The starting design was a helical minibinder of 92 residues, set against the Peptidase M15C domain-containing protein from a Planctomycetia bacterium.

Target sequence: MPLYSETSKRRLYECHVDLQKIFFEVIKYYDCMILVGERNEEEQRIAFENDYSKKKYPESKHNIKPSLATDAVPWFKDVPHIRWDDMKKFYEFGGFVQAIAKTLGIEIIWGGNWDRDQELDDQKFYDLAHFELA

Starting binder: NLLKKFDLNEEELSFFEKMEKMVSTPIGKHILGLIIMMFGDGESVLEKIIKVIKDNMDKFKSLDPNDPKDVIKFMQILTELLLEEEGSEFIQ

The predicted pose of the binder on its target:
């Protein structure tokens, strides 16, 4: 049974309790890393200035305390631990997280539902890792 | 820009121009954004990324910024190098 690293736990504890419930259930069956919980004003400014986010502080759900959003990716025990080219795995993970949320009665939006383009060089990678409360 | 802080010679400058093209692609921007958020503490993470790339240029030399697979490979190598540097608190 997979376990979160200290960094992933810290980030998940920055999130709304409903996101915590979802992702603490997910980890029992599906190894993943929590990349982002809260994003403070400086972090959001950097994200906006470098075109990683189209939102200015405090427009992102990551800017709310506790965070109404989290970014998470599949984690592999073998190197490479994060496989940016494994699109099938990202969609599988997104589907699994949504199924867990539904069994818990928690409504979420997954970034992968915003765009159906499946190309590897597509800007949608950021969207594929993004989960937020509806 | 931030590269001026690193006292780069001509070969290193040419190499970083190539790397800048990779991170300016749509997929490059998005993955780099996630990497910065994963390892970030403000502007210090960008300096760390540049240092890691500079110290490991041999691992990136063959990559073609016009090939989307090589942009992803660049990000893959960078991610793993940063995970090694940050140590056990990140490894699951």

The binder's third helix laid I31, L34 and M38 against a largely hydrophobic surface that included target M33, L35, W84, F125 and Y126. Its fifth helix followed the target loop from V79 to D85, and its tail reached target S5, T7, D31 and W75. Every structure and binding outcome here was computed, and none was measured.

Each step applied swaps to the baseline, the best design up to that point. Swaps always name binder residues.

## Step 1: H30->S

H30->S was predicted to boost binding. The histidine had touched target Q123 and Y126 and hydrogen-bonded to the Q123 backbone. Serine lay against target K124, F125 and Y126 and bonded to the F125 backbone instead, while binder L34 gained target A129. A small polar side chain probably let the helix settle closer. This became the baseline.

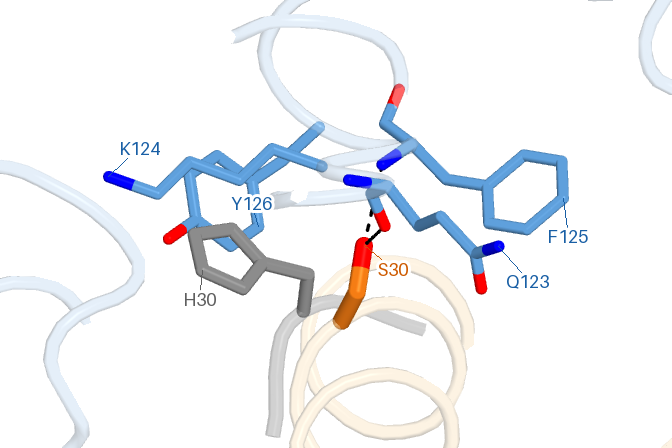
H30->S beside target Q123, K124, F125 and Y126, with the old side chain gray, the new one orange and target residues blue. Here and below, any dashes link polar atoms that lie close in one sampled model; the discussion ignores those that don't recur across predictions.

## Step 2: M38->Y

With M38->Y, the modelled interaction got weaker. Tyrosine kept the backbone hydrogen bond to target R11 and added a bond to target S5, but lost methionine's contact with target I82. A flexible chain may fit this hydrophobic spot better than a rigid ring.

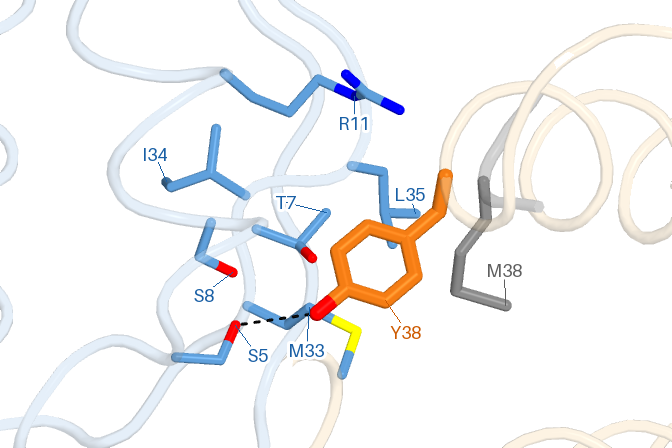
M38->Y among target S5, T7, R11, M33 and L35.

## Step 3: Q92->N

Q92->N left predicted binding about the same. The shorter amide gave up target Y4, S8 and M33, yet still touched target W75 and hydrogen-bonded to D31 and the backbones of S5 and C32. The baseline kept glutamine.

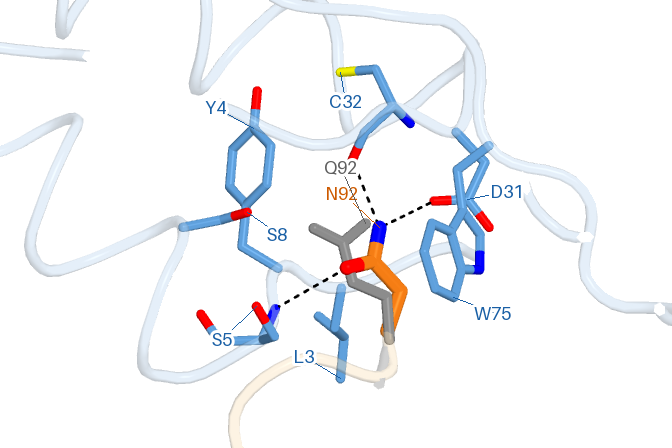
Q92->N near target S5, D31, C32 and W75.

## Step 4: Q92->R

Q92->R made no real difference to the prediction. Arginine formed a salt bridge with target D31 and stayed on W75, but lost the bond to the target's C32 backbone. The charge pair may only have replaced what glutamine supplied, and it was not kept.

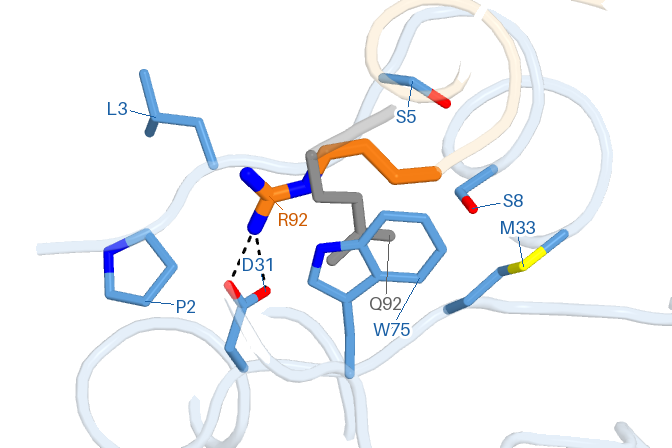
Q92->R near target S5, S8, D31 and W75, with the old binder laid onto the new pose.

## Step 5: G33->M/L34->I/I35->Y/Q92->D

G33->M/L34->I/I35->Y/Q92->D made the design far less likely to bind, by the model, which could not place it with confidence. Binder L34 had nestled among target L35, W84, F125, Y126 and A129. Reshaping it between two bulkier neighbours may have spoiled that fit, and aspartate could have repelled target D31. No single swap could be blamed.

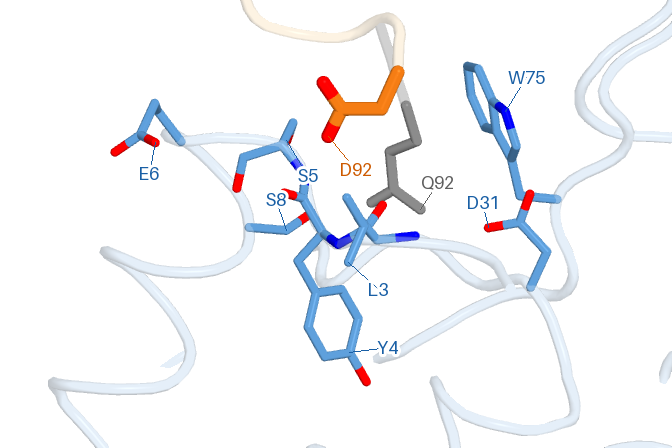
Q92->D near target S5, S8, D31 and W75.

## Step 6: S30->L

S30->L was predicted to diminish binding sharply. Leucine touched only target Q123, giving up serine's place along K124 to Y126 and its bond to the F125 backbone. Binder L34 also lost target A129, suggesting that the larger side chain held the helix away.

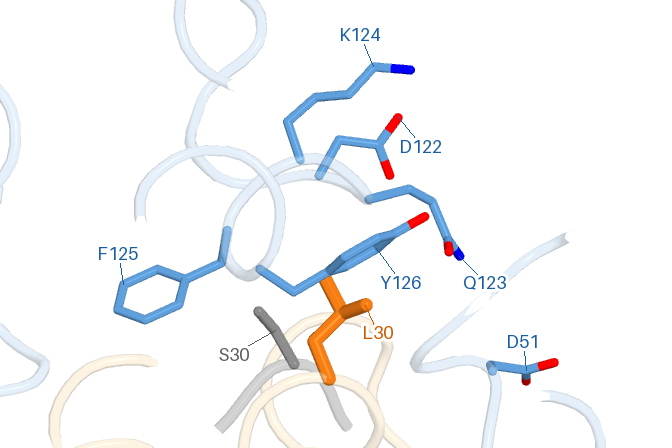
S30->L beside target Q123, K124, F125 and Y126.

## Step 7: D41->V

The modelled interaction got stronger with D41->V. Aspartate had sat close to target E43, another negative charge, whereas valine rested against target E43 and I46. Relief of that repulsion and the new hydrophobic contact probably both helped. V41 joined S30 in the baseline.

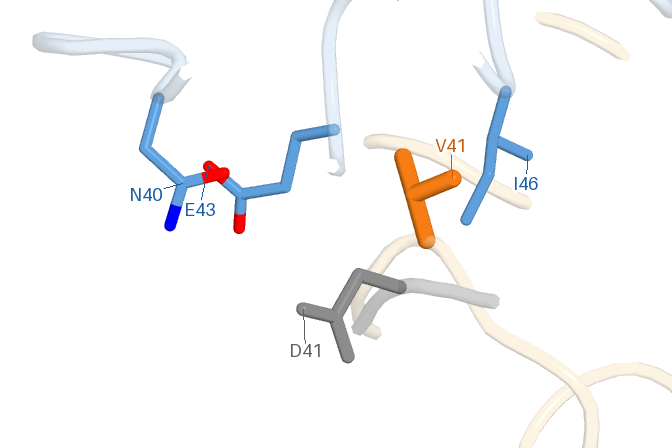
D41->V next to target N40, E43 and I46.

## Step 8: S30->G/I31->M/I72->L/L83->I

After S30->G/I31->M/I72->L/L83->I, the design was less likely to bind, by the model. Binder M31, L72 and I83 still met hydrophobic partners. Glycine, however, lost serine's bonds to the backbones of target K124 and F125, and this end of the helix shifted toward target N50 and D51. Losing the hydroxyl was a plausible cause, though it was not tested alone.

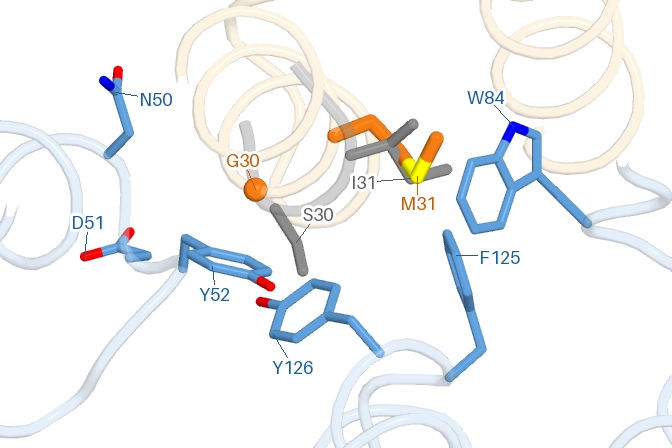
S30->G/I31->M near target N50, D51, W84 and F125, with the old binder laid onto the new pose.

## Step 9: M38->Y

M38->Y, now alongside V41, was predicted to diminish binding. As before, the ring reached target T7, M33 and L35 but missed I82. The repeat supported the idea that methionine's shape suited this site.

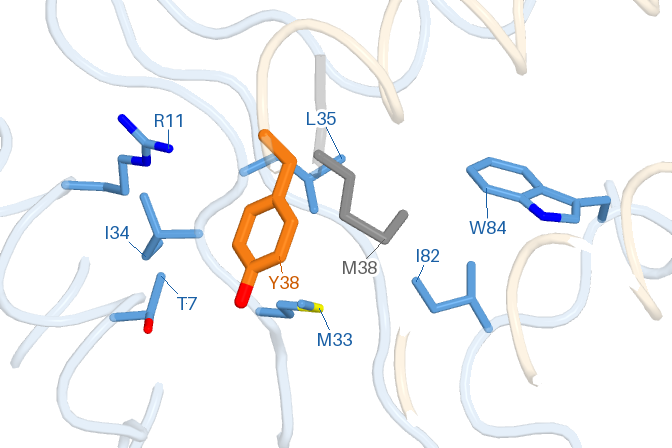
M38->Y among target T7, R11, M33, L35 and I82.

## Step 10: Q92->N

On this baseline, Q92->N left the modelled interaction essentially unchanged. Asparagine again touched less of the target but held D31, W75 and the C32 backbone, which apparently sufficed. Glutamine stayed.

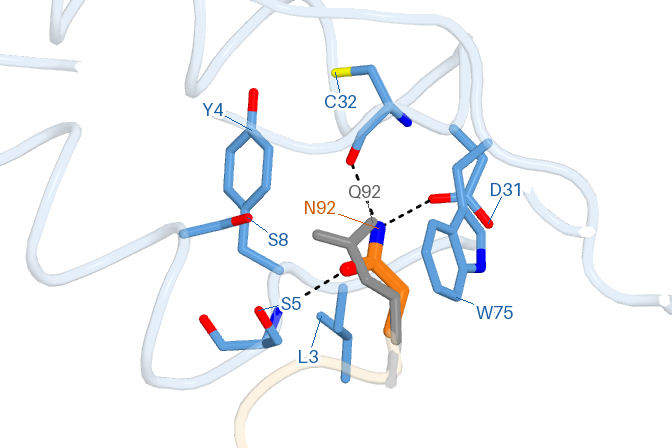
Q92->N near target S5, D31, C32 and W75.

## Step 11: F90->L

F90->L neither boosted nor diminished predicted binding. Phenylalanine had covered target T7 and M33, while leucine reached only T7. The aromatic ring seemed dispensable, but the swap was not adopted.

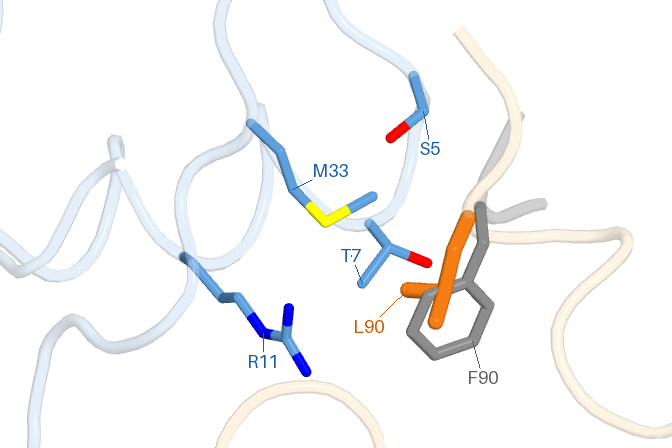
F90->L beside target T7 and M33.

## Step 12: F90->E

F90->E weakened the modelled interaction. Glutamate hydrogen-bonded to target S5 and S8, but the backbone of binder E89 lost bonds to target S5 and T7. Since leucine had been tolerated, the likely cost was placing a charge against target M33 and W75.

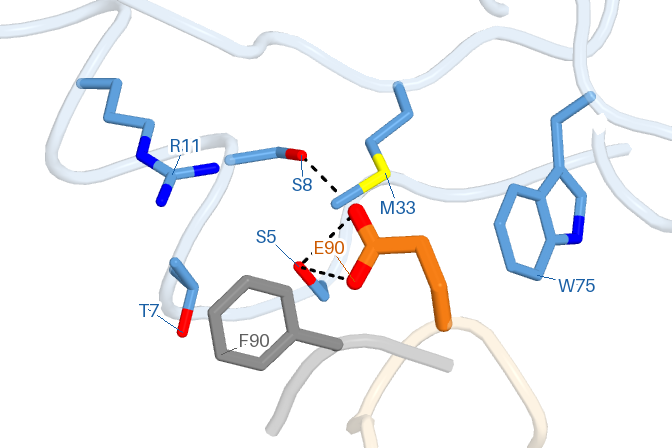
F90->E among target S5, T7, S8, M33 and W75.

## Step 13: L34->M/M38->F/I72->V/M75->F

L34->M/M38->F/I72->V/M75->F was predicted to diminish binding greatly. Binder M34 lost leucine's contacts with target L35 and A129, and binder F38, like tyrosine earlier, missed target I82. Contacts at binder positions 72 and 75 hardly changed. The third helix was therefore the likelier source of trouble, although the swaps could not be separated.

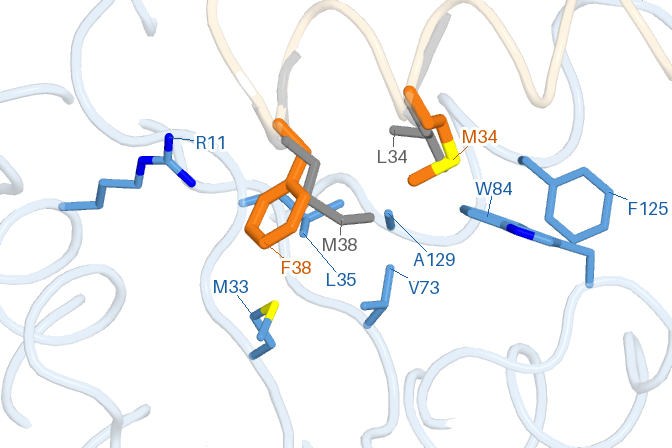
L34->M/M38->F among target M33, L35, W84, F125 and A129.

## Step 14: E80->D

With E80->D, the design was about as likely to bind, by the model. Glutamate had lain along target V79, P80 and H81 and bonded to the H81 backbone. Aspartate touched only P80, so that bond appeared unnecessary. The baseline stood.

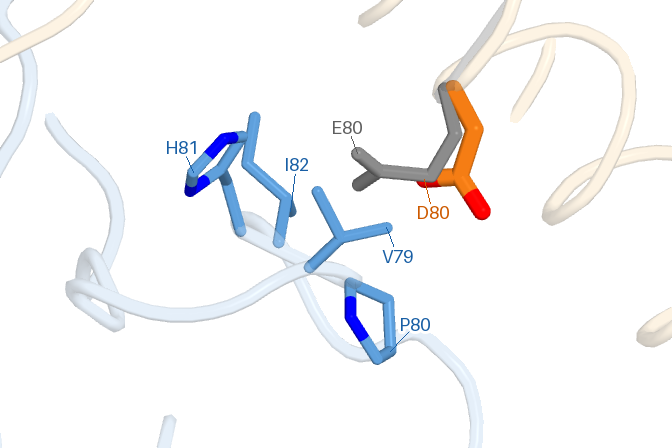
E80->D against target V79, P80 and H81.

## Step 15: M37->N/L46->Q/E80->D/Q92->N

M37->N/L46->Q/E80->D/Q92->N strengthened the modelled interaction. Binder N37 kept target V36 but let go of Y52 and Y126, and binder Q46 grazed target N50 and Y52, where leucine had made no consistent contact. Binder D80 rested on target V79 and P80, and N92 held its familiar partners.

The last two swaps had been neutral alone, hinting at the first two or the combination, but the contacts did not explain the gain. All four entered the baseline.

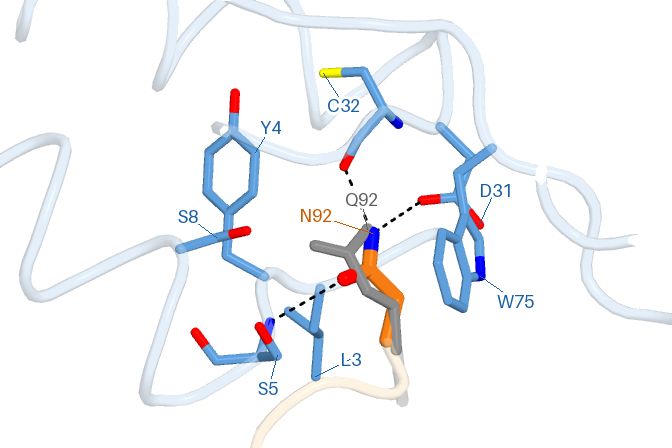
Q92->N near target Y4, S5, D31, C32 and W75.

## Step 16: S30->Y

S30->Y made binding less likely, by the model. Tyrosine reached past serine's partners to target D127 and bonded to the backbones of L128 and A129. Nearby, binder P26, I27 and K29 lost contacts with target L120 to D122. Bulk here again seemed to displace the helix.

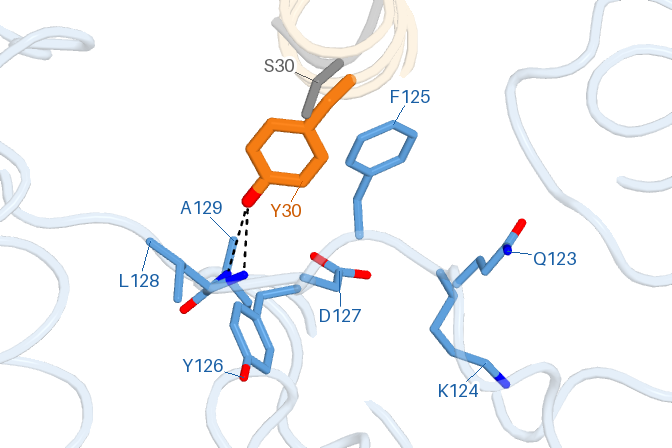
S30->Y along target K124, F125, D127, L128 and A129.

## Step 17: F90->L

Predicted binding held steady when F90->L was tried on the new baseline. This time leucine touched both target T7 and M33, as phenylalanine had, consistent with either hydrophobic side chain serving. Phenylalanine remained.

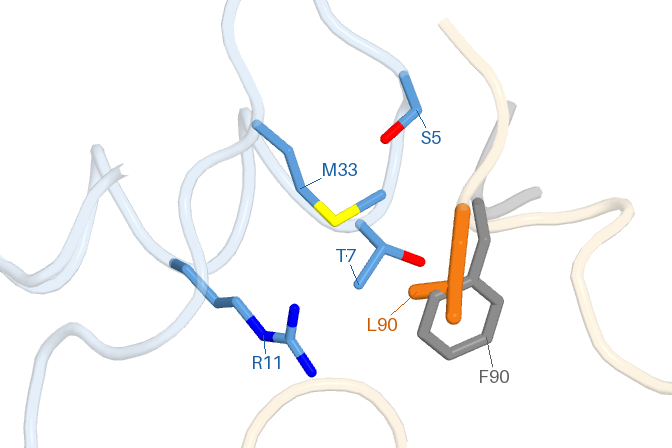
F90->L beside target T7 and M33.

## Step 18: I27->L

I27->L had no appreciable effect on the modelled interaction. Both isomers lay against target L120 and F125, so this patch seemed indifferent to where the side chain branched. Isoleucine was retained.

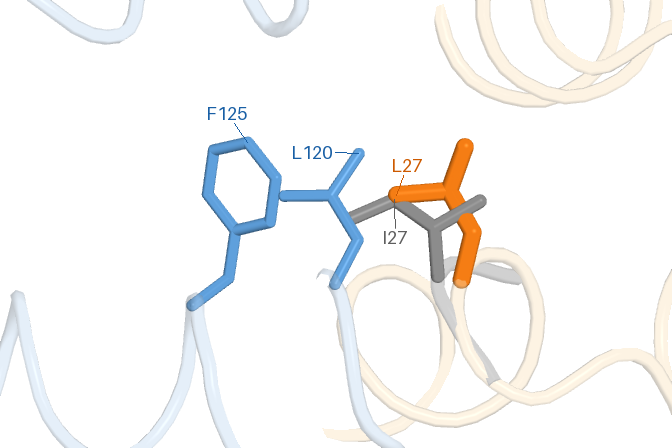
I27->L against target L120 and F125.

## Step 19: D80->S

D80->S was predicted to diminish binding. Serine only brushed target V79 and P80, and binder Q76 lost both its contact with target P80 and its bond to the I82 backbone. Glutamate and aspartate had both served, so serine may have been too small, though the lost charge could also have mattered.

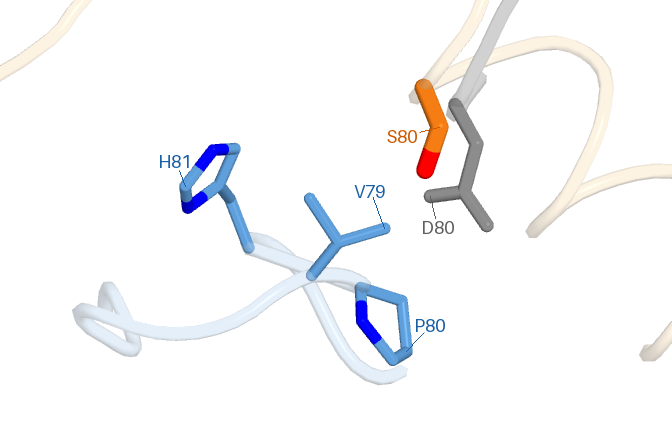
D80->S near target V79, P80 and H81.

## What this target wants

The best design came from step 15 and carried H30->S/M37->N/D41->V/L46->Q/E80->D/Q92->N. It was far more likely to bind than the start, by the model, and its interface was predicted with confidence.

Final binder: NLLKKFDLNEEELSFFEKMEKMVSTPIGKSILGLIINMFGVGESVQEKIIKVIKDNMDKFKSLDPNDPKDVIKFMQILTDLLLEEEGSEFIN

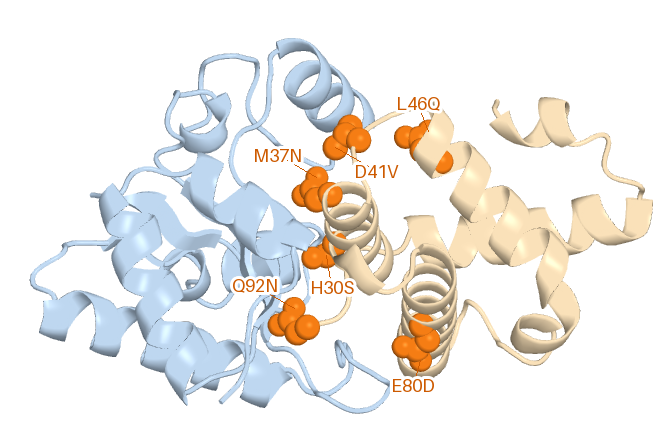
The final complex, with the target pale blue, the binder pale orange and side chains that differ from the start as orange spheres.

The predictions favored a closely fitted hydrophobic face on the third helix: isoleucine or leucine at binder position 27, with I31 and L34 against target W84 and F125, and flexible M38 reaching target M33, L35 and I82. Beside that face they favored small, polar S30, bonded to the target backbone, and valine over aspartate at binder position 41, near target E43 and I46. Binder N37 and Q46 were supported only as part of a group.

On the fifth helix, binder I72, Q76, T79 and L83 held the target's W75 to D85 region, though none was tested alone, and position 80 did better with either acidic residue than with serine. The tail was more forgiving, accepting phenylalanine or leucine at position 90 and glutamine, asparagine or arginine at 92.

The predictions disfavored bulk at binder position 30, an aromatic ring at 38, and negative charge at 41 or 90. Grouped swaps that replaced L34 also fared poorly. New hydrogen bonds did not rescue side chains that otherwise seemed to fit badly.